# Side chains at the interface of a minibinder and a Cryptosporidium Mog1p/PsbP-like protein

The target, a Mog1p/PsbP-like protein from Cryptosporidium: MEFKQVVLYGGAILLHIPKDFDDISKIRDVPDNQEVFVDNNSECSIIIELLDETNNNDNHPAEYYFNDISKCNGSEITEILVSDPLVNMSDNFSFSKCFGTQLLEKKYNGIQEKEELELHVLVIRILSKKTDIVISFNNPRKMNQVGEKTGYCRTKIEETLNKMLETLEIVDYNLFI

The starting binder, a minibinder of 63 residues: MKKSARESYYDIQRFVLMLTVVEDAYSKTKDDEEFRRRLAEIMKEFGVDPDRFEAIYEFVKKR

Predicted complex (target, then binder):
Amino acid sequence: MEFKQVVLYGGAILLHIPKDFDDISKIRDVPDNQEVFVDNNSECSIIIELLDETNNNDNHPAEYYFNDISKCNGSEITEILVSDPLVNMSDNFSFSKCFGTQLLEKKYNGIQEKEELELHVLVIRILSKKTDIVISFNNPRKMNQVGEKTGYCRTKIEETLNKMLETLEIVDYNLFI
Amino acid sequence: MKKSARESYYDIQRFVLMLTVVEDAYSKTKDDEEFRRRLAEIMKEFGVDPDRFEAIYEFVKKR
Repeated sequence: MEFKQVVLYGGAILLHIPKDFDDISKIRDVPDNQEVFVDNNSECSIIIELLDETNNNDNHPAEYYFNDISKCNGSEITEILVSDPLVNMSDNFSFSKCFGTQLLEKKYNGIQEKEELELHVLVIRILSKKTDIVISFNNPRKMNQVGEKTGYCRTKIEETLNKMLETLEIVDYNLFI
Repeated sequence: MKKSARESYYDIQRFVLMLTVVEDAYSKTKDDEEFRRRLAEIMKEFGVDPDRFEAIYEFVKKR
């Protein structure tokens, strides 16, 4: 998978994302605390959020956010497959990961459809600013026209999140007040 | 800038769904004018601002 550097939050944050993911801000308003990218080759998306550090589930913040997203999505069946505790990267940064599945009901034109979503959450915690950068990789698992499940295998998603983590650069800490 | 975790997450996912419906329509139409009509219909159904039409049209065609 090829990667490109993107500029987030007016240049305050840099990181690498997969080359074929495109910013949707030109076609839809995005909340000020979010950056949203959609894949050119699938129904996958990456959502990056700046949030206040959560005190809920102290050692597993990615699991907290995974479950919080599940509630927002109205997931009927939620299953966590892996939940990793916080790991220190430095005196100022730690990270946590969680992934699993959610069964979502999607409504379009009065028709309700159920969709299996494989969700991967990476939390990068900035200790000095009491801020969580929450990165979610949304991997819908649908059957395509040839009977194969859509999206990426878990190893590719893990490589992507690791690339984002290792390339993250905070240029302007005044972004966090 | 610190906001609640989930205020707009559902709306973003619904917009991504709209894009997949638009891309499917693009793949199935042979005529640009027919695609433009379908795009307008899809945008209306999802409640998307019609002023976004050209931006979405170009976004889909460049992909």

The site combines strands, loops and a helix. Binder helix 1 lies across target V36, I47 and N138, between the target's I24 to D29 loop and its K106. Helix 2 reaches target Y108 and N109, helix 3 covers target I27 and D22, and the binder's N-terminal loop approaches target E49, D68 and C72.

All structures and changes in binding come from a computational model assessing predicted interfaces, not from measurement. Each mutant is made from, and compared with, the parent sequence, meaning the best design so far.

## Around target E49 and R28

With R to N at position 6 and I to F at position 12, binding is expected to decrease relative to the parent sequence. Binder R6 forms salt bridges with target E49 and D68, whereas N6 only grazes target C72. Binder F12 keeps the contacts of I12 with target R28, V36 and I47 and adds I24, V38 and S45. The ring may crowd this surface, but either edit could be responsible, and neither is kept.

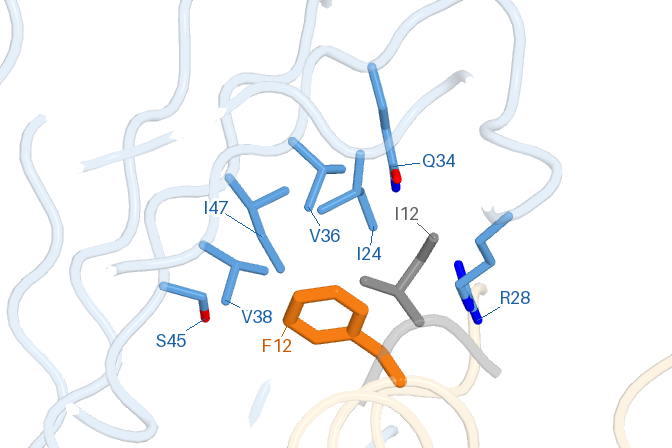
I to F at binder position 12 near target V36, V38 and I47, with the old side chain gray, the new one orange and target residues blue. Each close-up shows one of several predicted models, with close polar atoms joined by dashes; the discussion ignores those that don't recur across predictions.

From what the model says, D to T at position 11 with R to Q at position 52 likely diminishes binding. Binder T11, like D11, hydrogen bonds to target R28. The larger change is at R52, which lies along target I27 and R28, bonds to the K26 backbone and pairs with D29. Shorter, neutral glutamine hardly reaches this loop, a plausible source of the loss. Both edits are dropped.

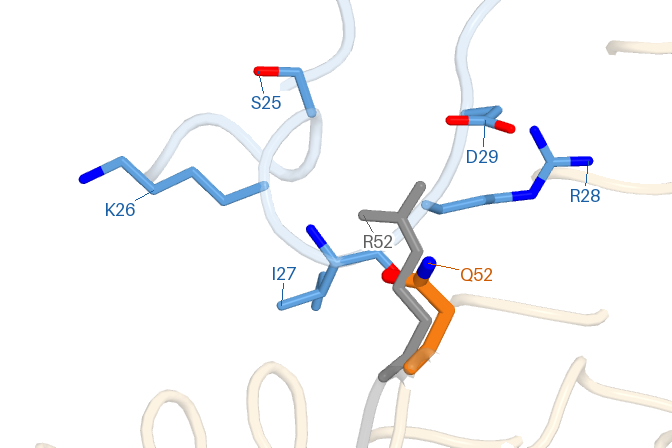
R to Q at binder position 52, with target K26, I27, R28 and D29.

The mutant with A to R at position 5 parallels the parent sequence in predicted binding. Binder A5 only brushes target L51, while R5 rests against L51 and Y65 and forms salt bridges with E49 and D68. Binder residues 1 to 3 lose contacts, however, perhaps cancelling any gain. A5 stays.

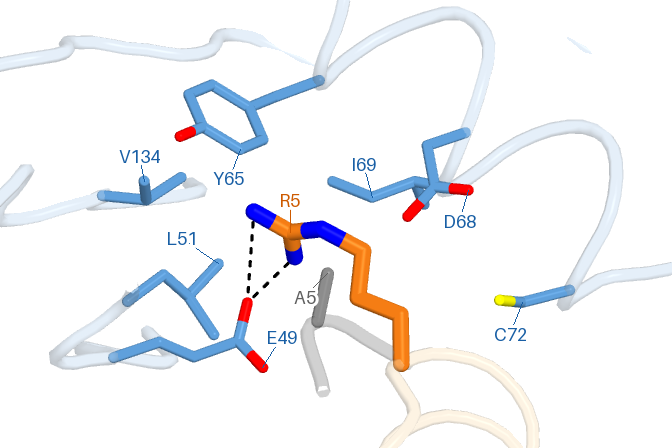
A to R at binder position 5, with target E49, L51, Y65 and D68.

## Helix 1 beside target N138

The predicted effect of E to N at position 7 with Q to L at position 13 is to strengthen binding greatly. Binder E7 has no stable partner, and N7 merely skims target C72. Binder Q13 hydrogen bonds to target K106 and N138; L13 gives up these bonds and sits against N138, which binder Y9 now also leans on. With target L104 and L117 nearby, a nonpolar side chain may fit better, though removing the charge at position 7 could also contribute. This mutant becomes the parent sequence.

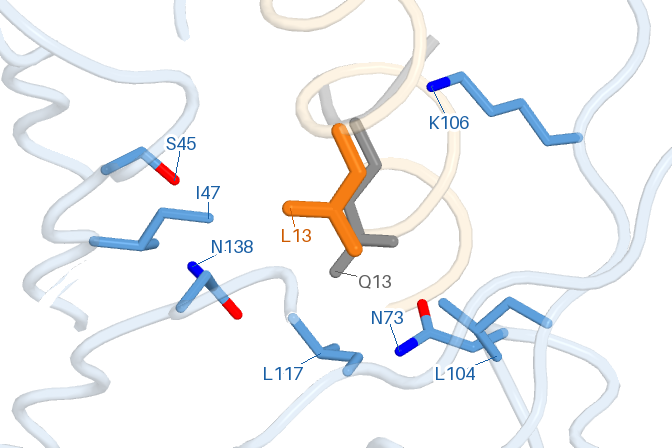
Q to L at binder position 13, with target L104, K106, L117 and N138.

Once L to D at position 13 is made, binding is expected to fall sharply. Binder D13 gains a salt bridge with target K106, but leaves N138 and comes close to the like charge of E115. That repulsion, and the cost of stripping water from a carboxylate, probably outweigh the new pairing. L13 stays.

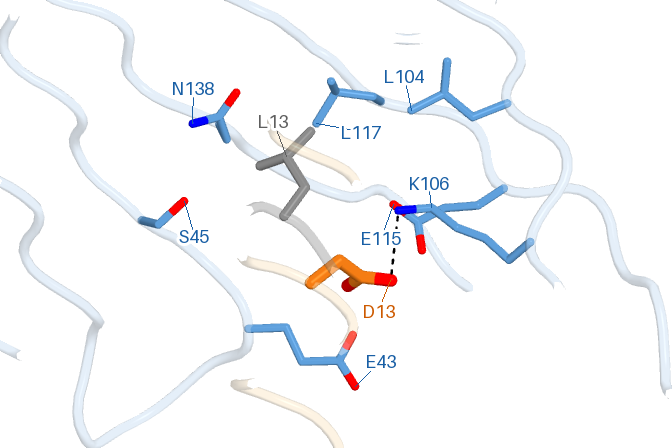
L to D at binder position 13, with target K106, E115 and N138.

The model suggests that Y to H at position 10 with L to F at position 13 likely weakens binding. Binder Y10 lies against target N73 and bonds to the E105 backbone, while H10 contacts C72 instead. Binder F13 adds target L104 and L117, but binder Y9 loses its packing against target N138. The ring may be too bulky, or the loss of Y10 may dominate. Neither edit is kept.

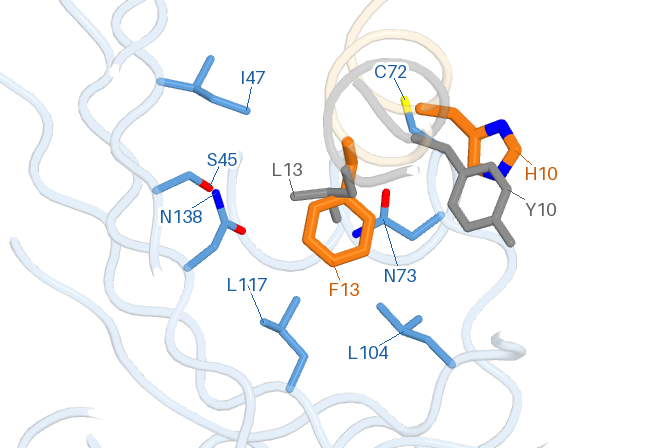
L to F at binder position 13 and Y to H at position 10, with target C72, N73, L104, L117 and N138.

## Helix 3 and the aromatic face of helix 1

The mutant with R to Q at position 63 matches the parent sequence in modelled binding. Binder Q63 loses the salt bridge to target D22 and the bond to the D39 backbone, but still touches and hydrogen bonds to N40. A salt bridge at the chain's end apparently contributes little, perhaps because water competes for it. R63 remains.

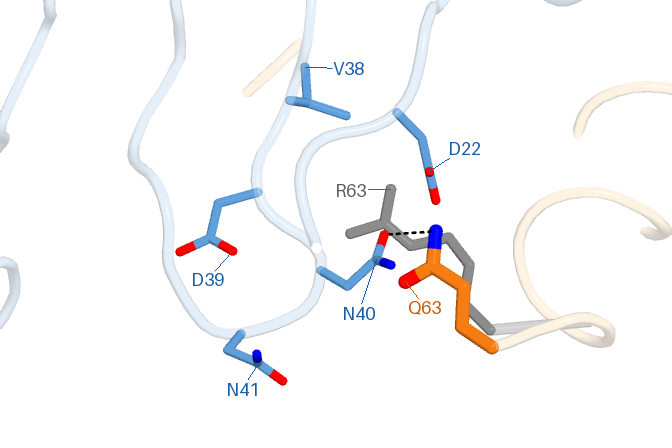
R to Q at binder position 63, with target D22, D39 and N40.

What F to W at position 15 is predicted to do to binding is weaken it greatly. Binder F15 nestles against target I24, I27 and R28, and W15 loses I24. Binder R52 also shifts its backbone bond from target K26 to I27. The larger indole probably cannot settle as closely into this loop, and the edit is dropped.

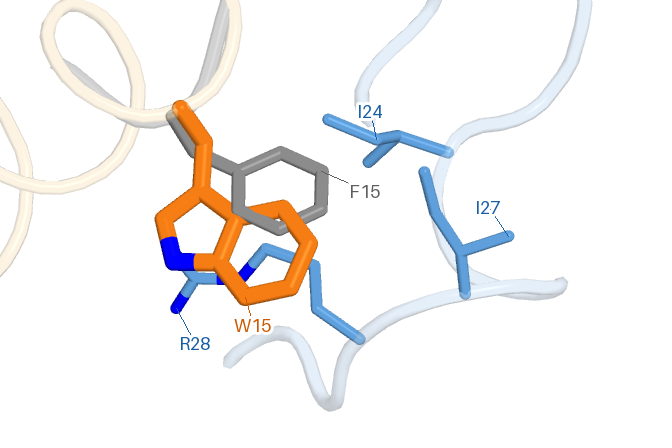
F to W at binder position 15, with target I24, I27 and R28.

With L to H at position 13 and E to G at position 45, binding is expected to drop far below that of the parent sequence. Binder H13 leaves target N138 for E115 and P140, hydrogen bonding to E115. Binder G45 gives up the contact of E45 with target Y108 and its bond to the N109 backbone, and glycine may also loosen helix 2. Either edit could be costly, and both are discarded.

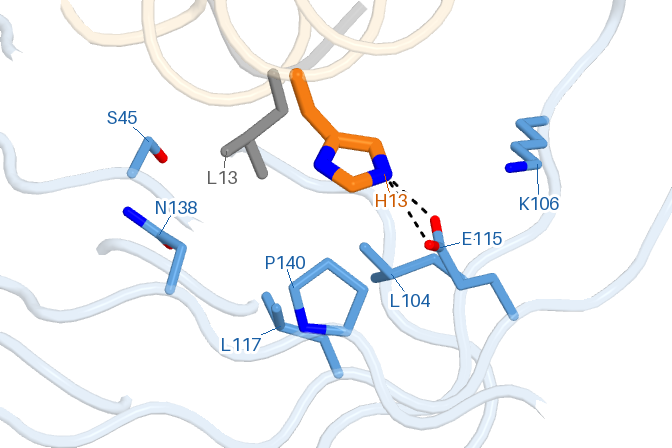
L to H at binder position 13, with target E115, N138 and P140.

According to the model, L to P at position 13 with F to L at position 15 likely diminishes binding severely. Binder P13 holds no lasting contact, and proline, lacking an amide hydrogen, may distort helix 1. Binder L15 keeps target I24 but loses I27 and R28, while binder Y9 lets go of target S136 and N138. The parent sequence is unchanged.

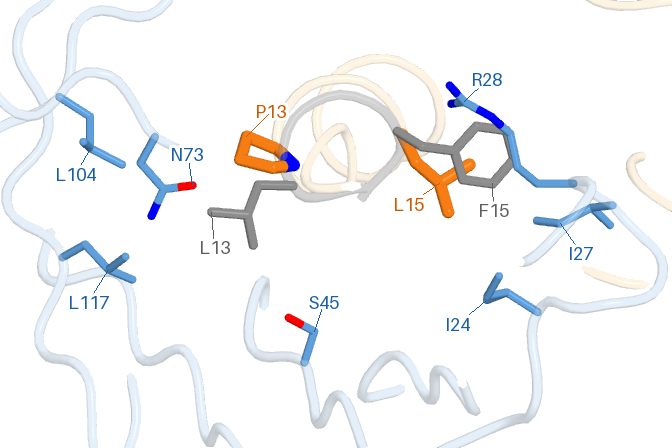
F to L at binder position 15 and L to P at position 13, with target I24, I27, R28 and L117.

The mutant with F to M at position 59 and R to M at position 63 is predicted to underperform the parent sequence. Binder F59 spans target D22, I27 and V38, whereas M59 reaches only I27. Binder M63 touches target N40 but makes none of the arginine's polar bonds. Since Q63 is tolerated, the missing ring or the lost N40 hydrogen bond is a likelier cause than the lost charge. Neither edit is kept.

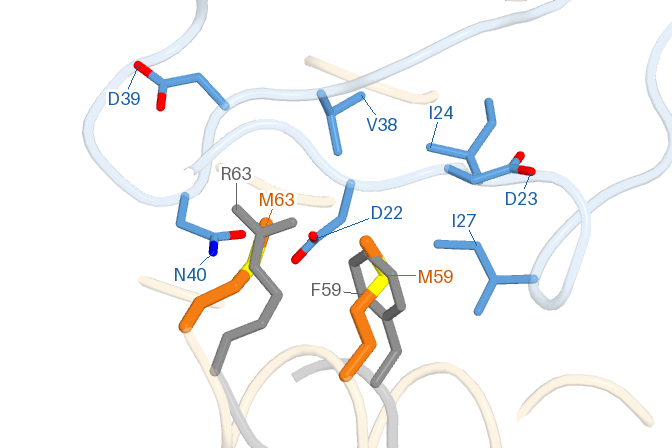
F to M at binder position 59 and R to M at position 63, with target D22, I27, V38 and N40.

The computed effect of Y to M at position 9 with F to L at position 59 is to weaken binding greatly. Binder M9 retains target I47 and I69 but loses the tyrosine's contact with S136 and its hydrogen bond to N138. Binder L59 scarcely meets target I27. Both rings seem to cover surface that aliphatic replacements miss, although their shares cannot be separated. Y9 and F59 stay.

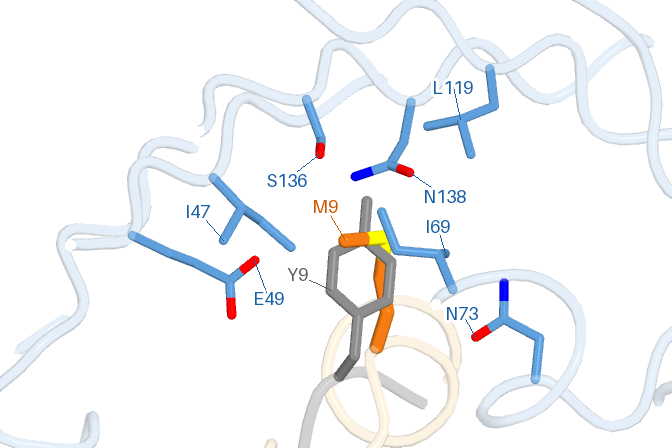
Y to M at binder position 9, with target I47, I69, S136 and N138.

## The N-terminus and the length of helix 1

Once K to V at position 2 and A to M at position 55 are made, binding is expected to decrease. Binder K2 hydrogen bonds to target T131, while V2 only brushes N33. Binder M55 meets target I27 more fully than alanine does, but binder R52 again moves its bond from target K26 to I27. The lost bond at position 2 or crowding of this loop may explain the result. Both edits are dropped.

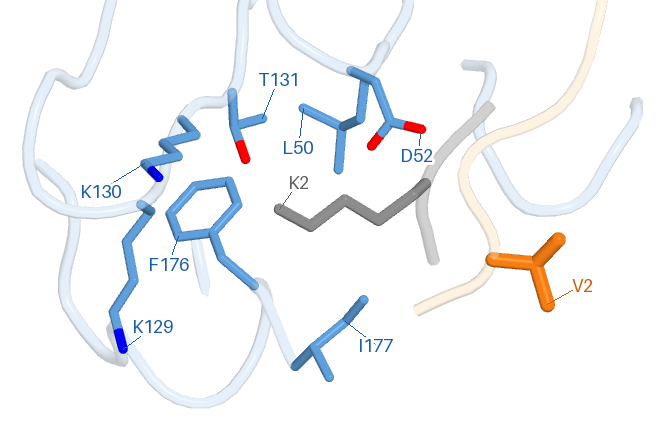
K to V at binder position 2, with target D52, K129 and T131.

From what the model says, M to E at position 1 with R to Y at position 14 likely has no effect on binding. Binder E1 loses the methionine's contacts with target Y9, D32 and N33, while binder Y14 preserves the hydrogen bond to the target K107 backbone. Neither original side chain appears essential, but the parent sequence stays as it is.

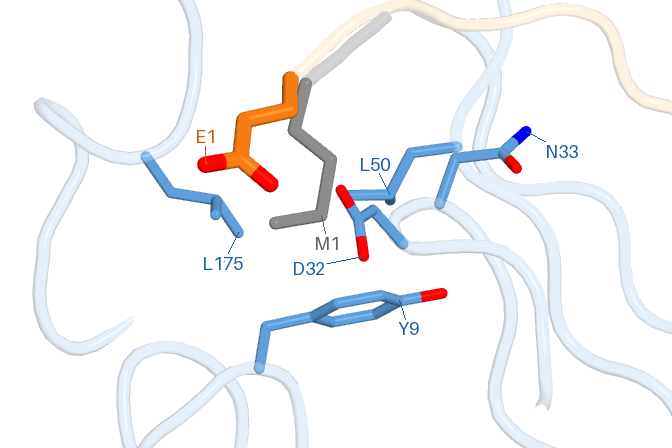
M to E at binder position 1, with target Y9, D32 and N33.

The mutant with L to K at position 13 and L to Q at position 17 falls short of the parent sequence in predicted binding. Binder K13 pairs with target E115 but approaches the like charge of K142. Binder Q17 loses the leucine's contact with target K106, and the whole binder shifts. As with D13, a charge here meets both attraction and repulsion, though Q17 may share the blame. Neither edit is kept.

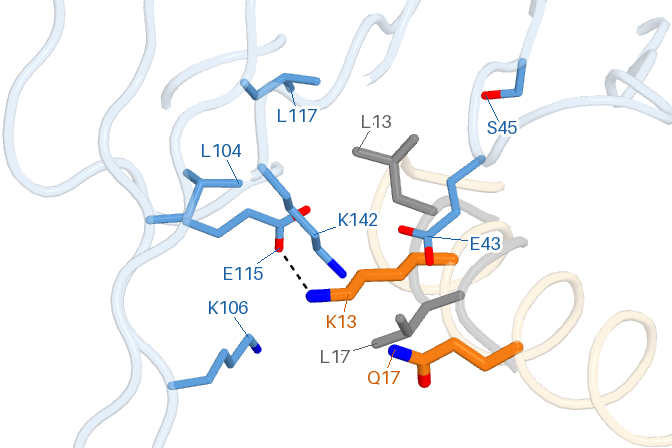
L to K at binder position 13 and L to Q at position 17, with target K106, E115 and K142.

What V to A at position 16 is expected to do to binding is strengthen it. Binder V16 touches target V38; A16 keeps that contact and adds E43, which binder L17 now reaches too. Alanine favors helices, and its small size may let helix 1 sit closer, even though binder Y9 trades target N138 for a bond to S136. This mutant becomes the parent sequence.

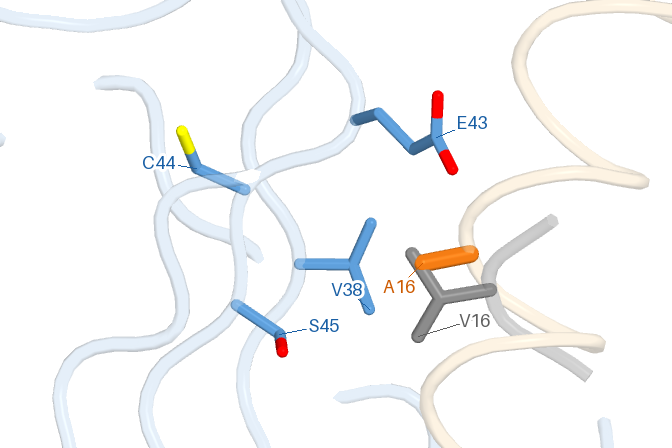
V to A at binder position 16, with target V38, E43 and S45.

With R to D at position 6 and R to L at position 14, binding is expected to increase. Binder D6 abandons the salt bridges to target E49 and D68 and only grazes C72. Binder L14 replaces the bond to the target K107 backbone with packing against K106. Binder D11 also gains a salt bridge with target R28, and binder I12 now touches it. Leucine may suit the aliphatic stem of target K106, but the contacts do not explain an acid at position 6, and neither edit is isolated. Both are kept.

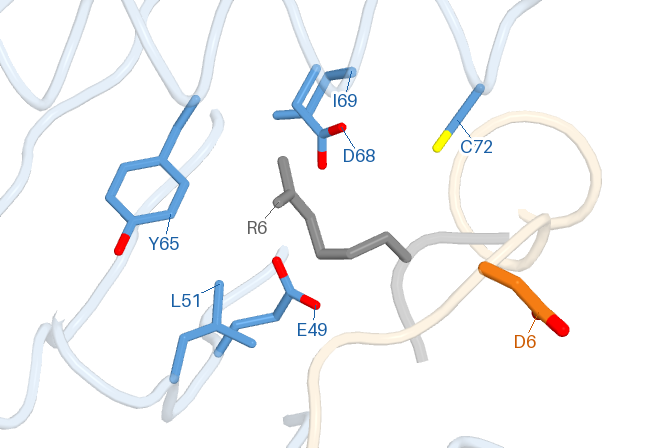
R to D at binder position 6, with target E49, D68, I69 and C72.

## What the target wants

The best design overall carries D6, N7, L13, L14 and A16. Its modelled interface is confident, and it is predicted to bind far better than the starting binder.

Its sequence: MKKSADNSYYDILLFALMLTVVEDAYSKTKDDEEFRRRLAEIMKEFGVDPDRFEAIYEFVKKR

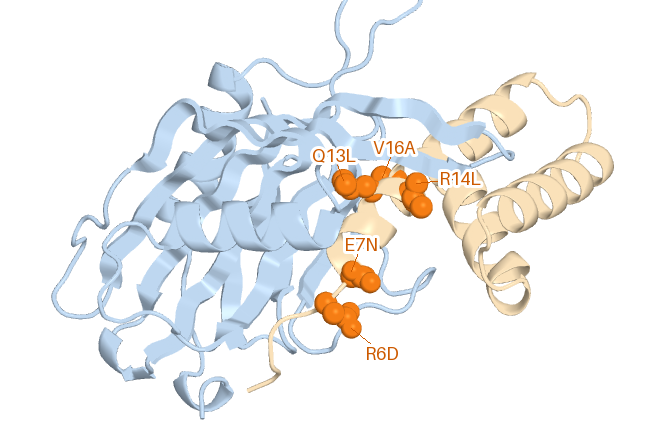
The final complex, with the target pale blue, the binder pale orange and side chains that differ from the start as orange spheres.

The predictions favor a closely fitted, largely nonpolar face on binder helix 1. Position 13 does best with leucine against target L117 and N138, position 15 with phenylalanine against target I24, I27 and R28, and position 16 with alanine beside target V38 and E43. Evidence from paired edits also supports binder Y9, Y10, I12, L14 and L17, with E45 on helix 2.

On helix 3, the predictions favor a ring at position 59 over target I27 and a long, positive side chain at position 52 reaching target D29, again on paired evidence. Binder position 63 accepts glutamine, and the salt bridges from position 6 to target E49 and D68 appear dispensable.

The clearest things to avoid are aspartate at binder position 13 and tryptophan at 15. Other polar residues or proline at 13, and glycine at 45, are also suspect. In these predictions, an added salt bridge or a larger side chain is no substitute for a close fit.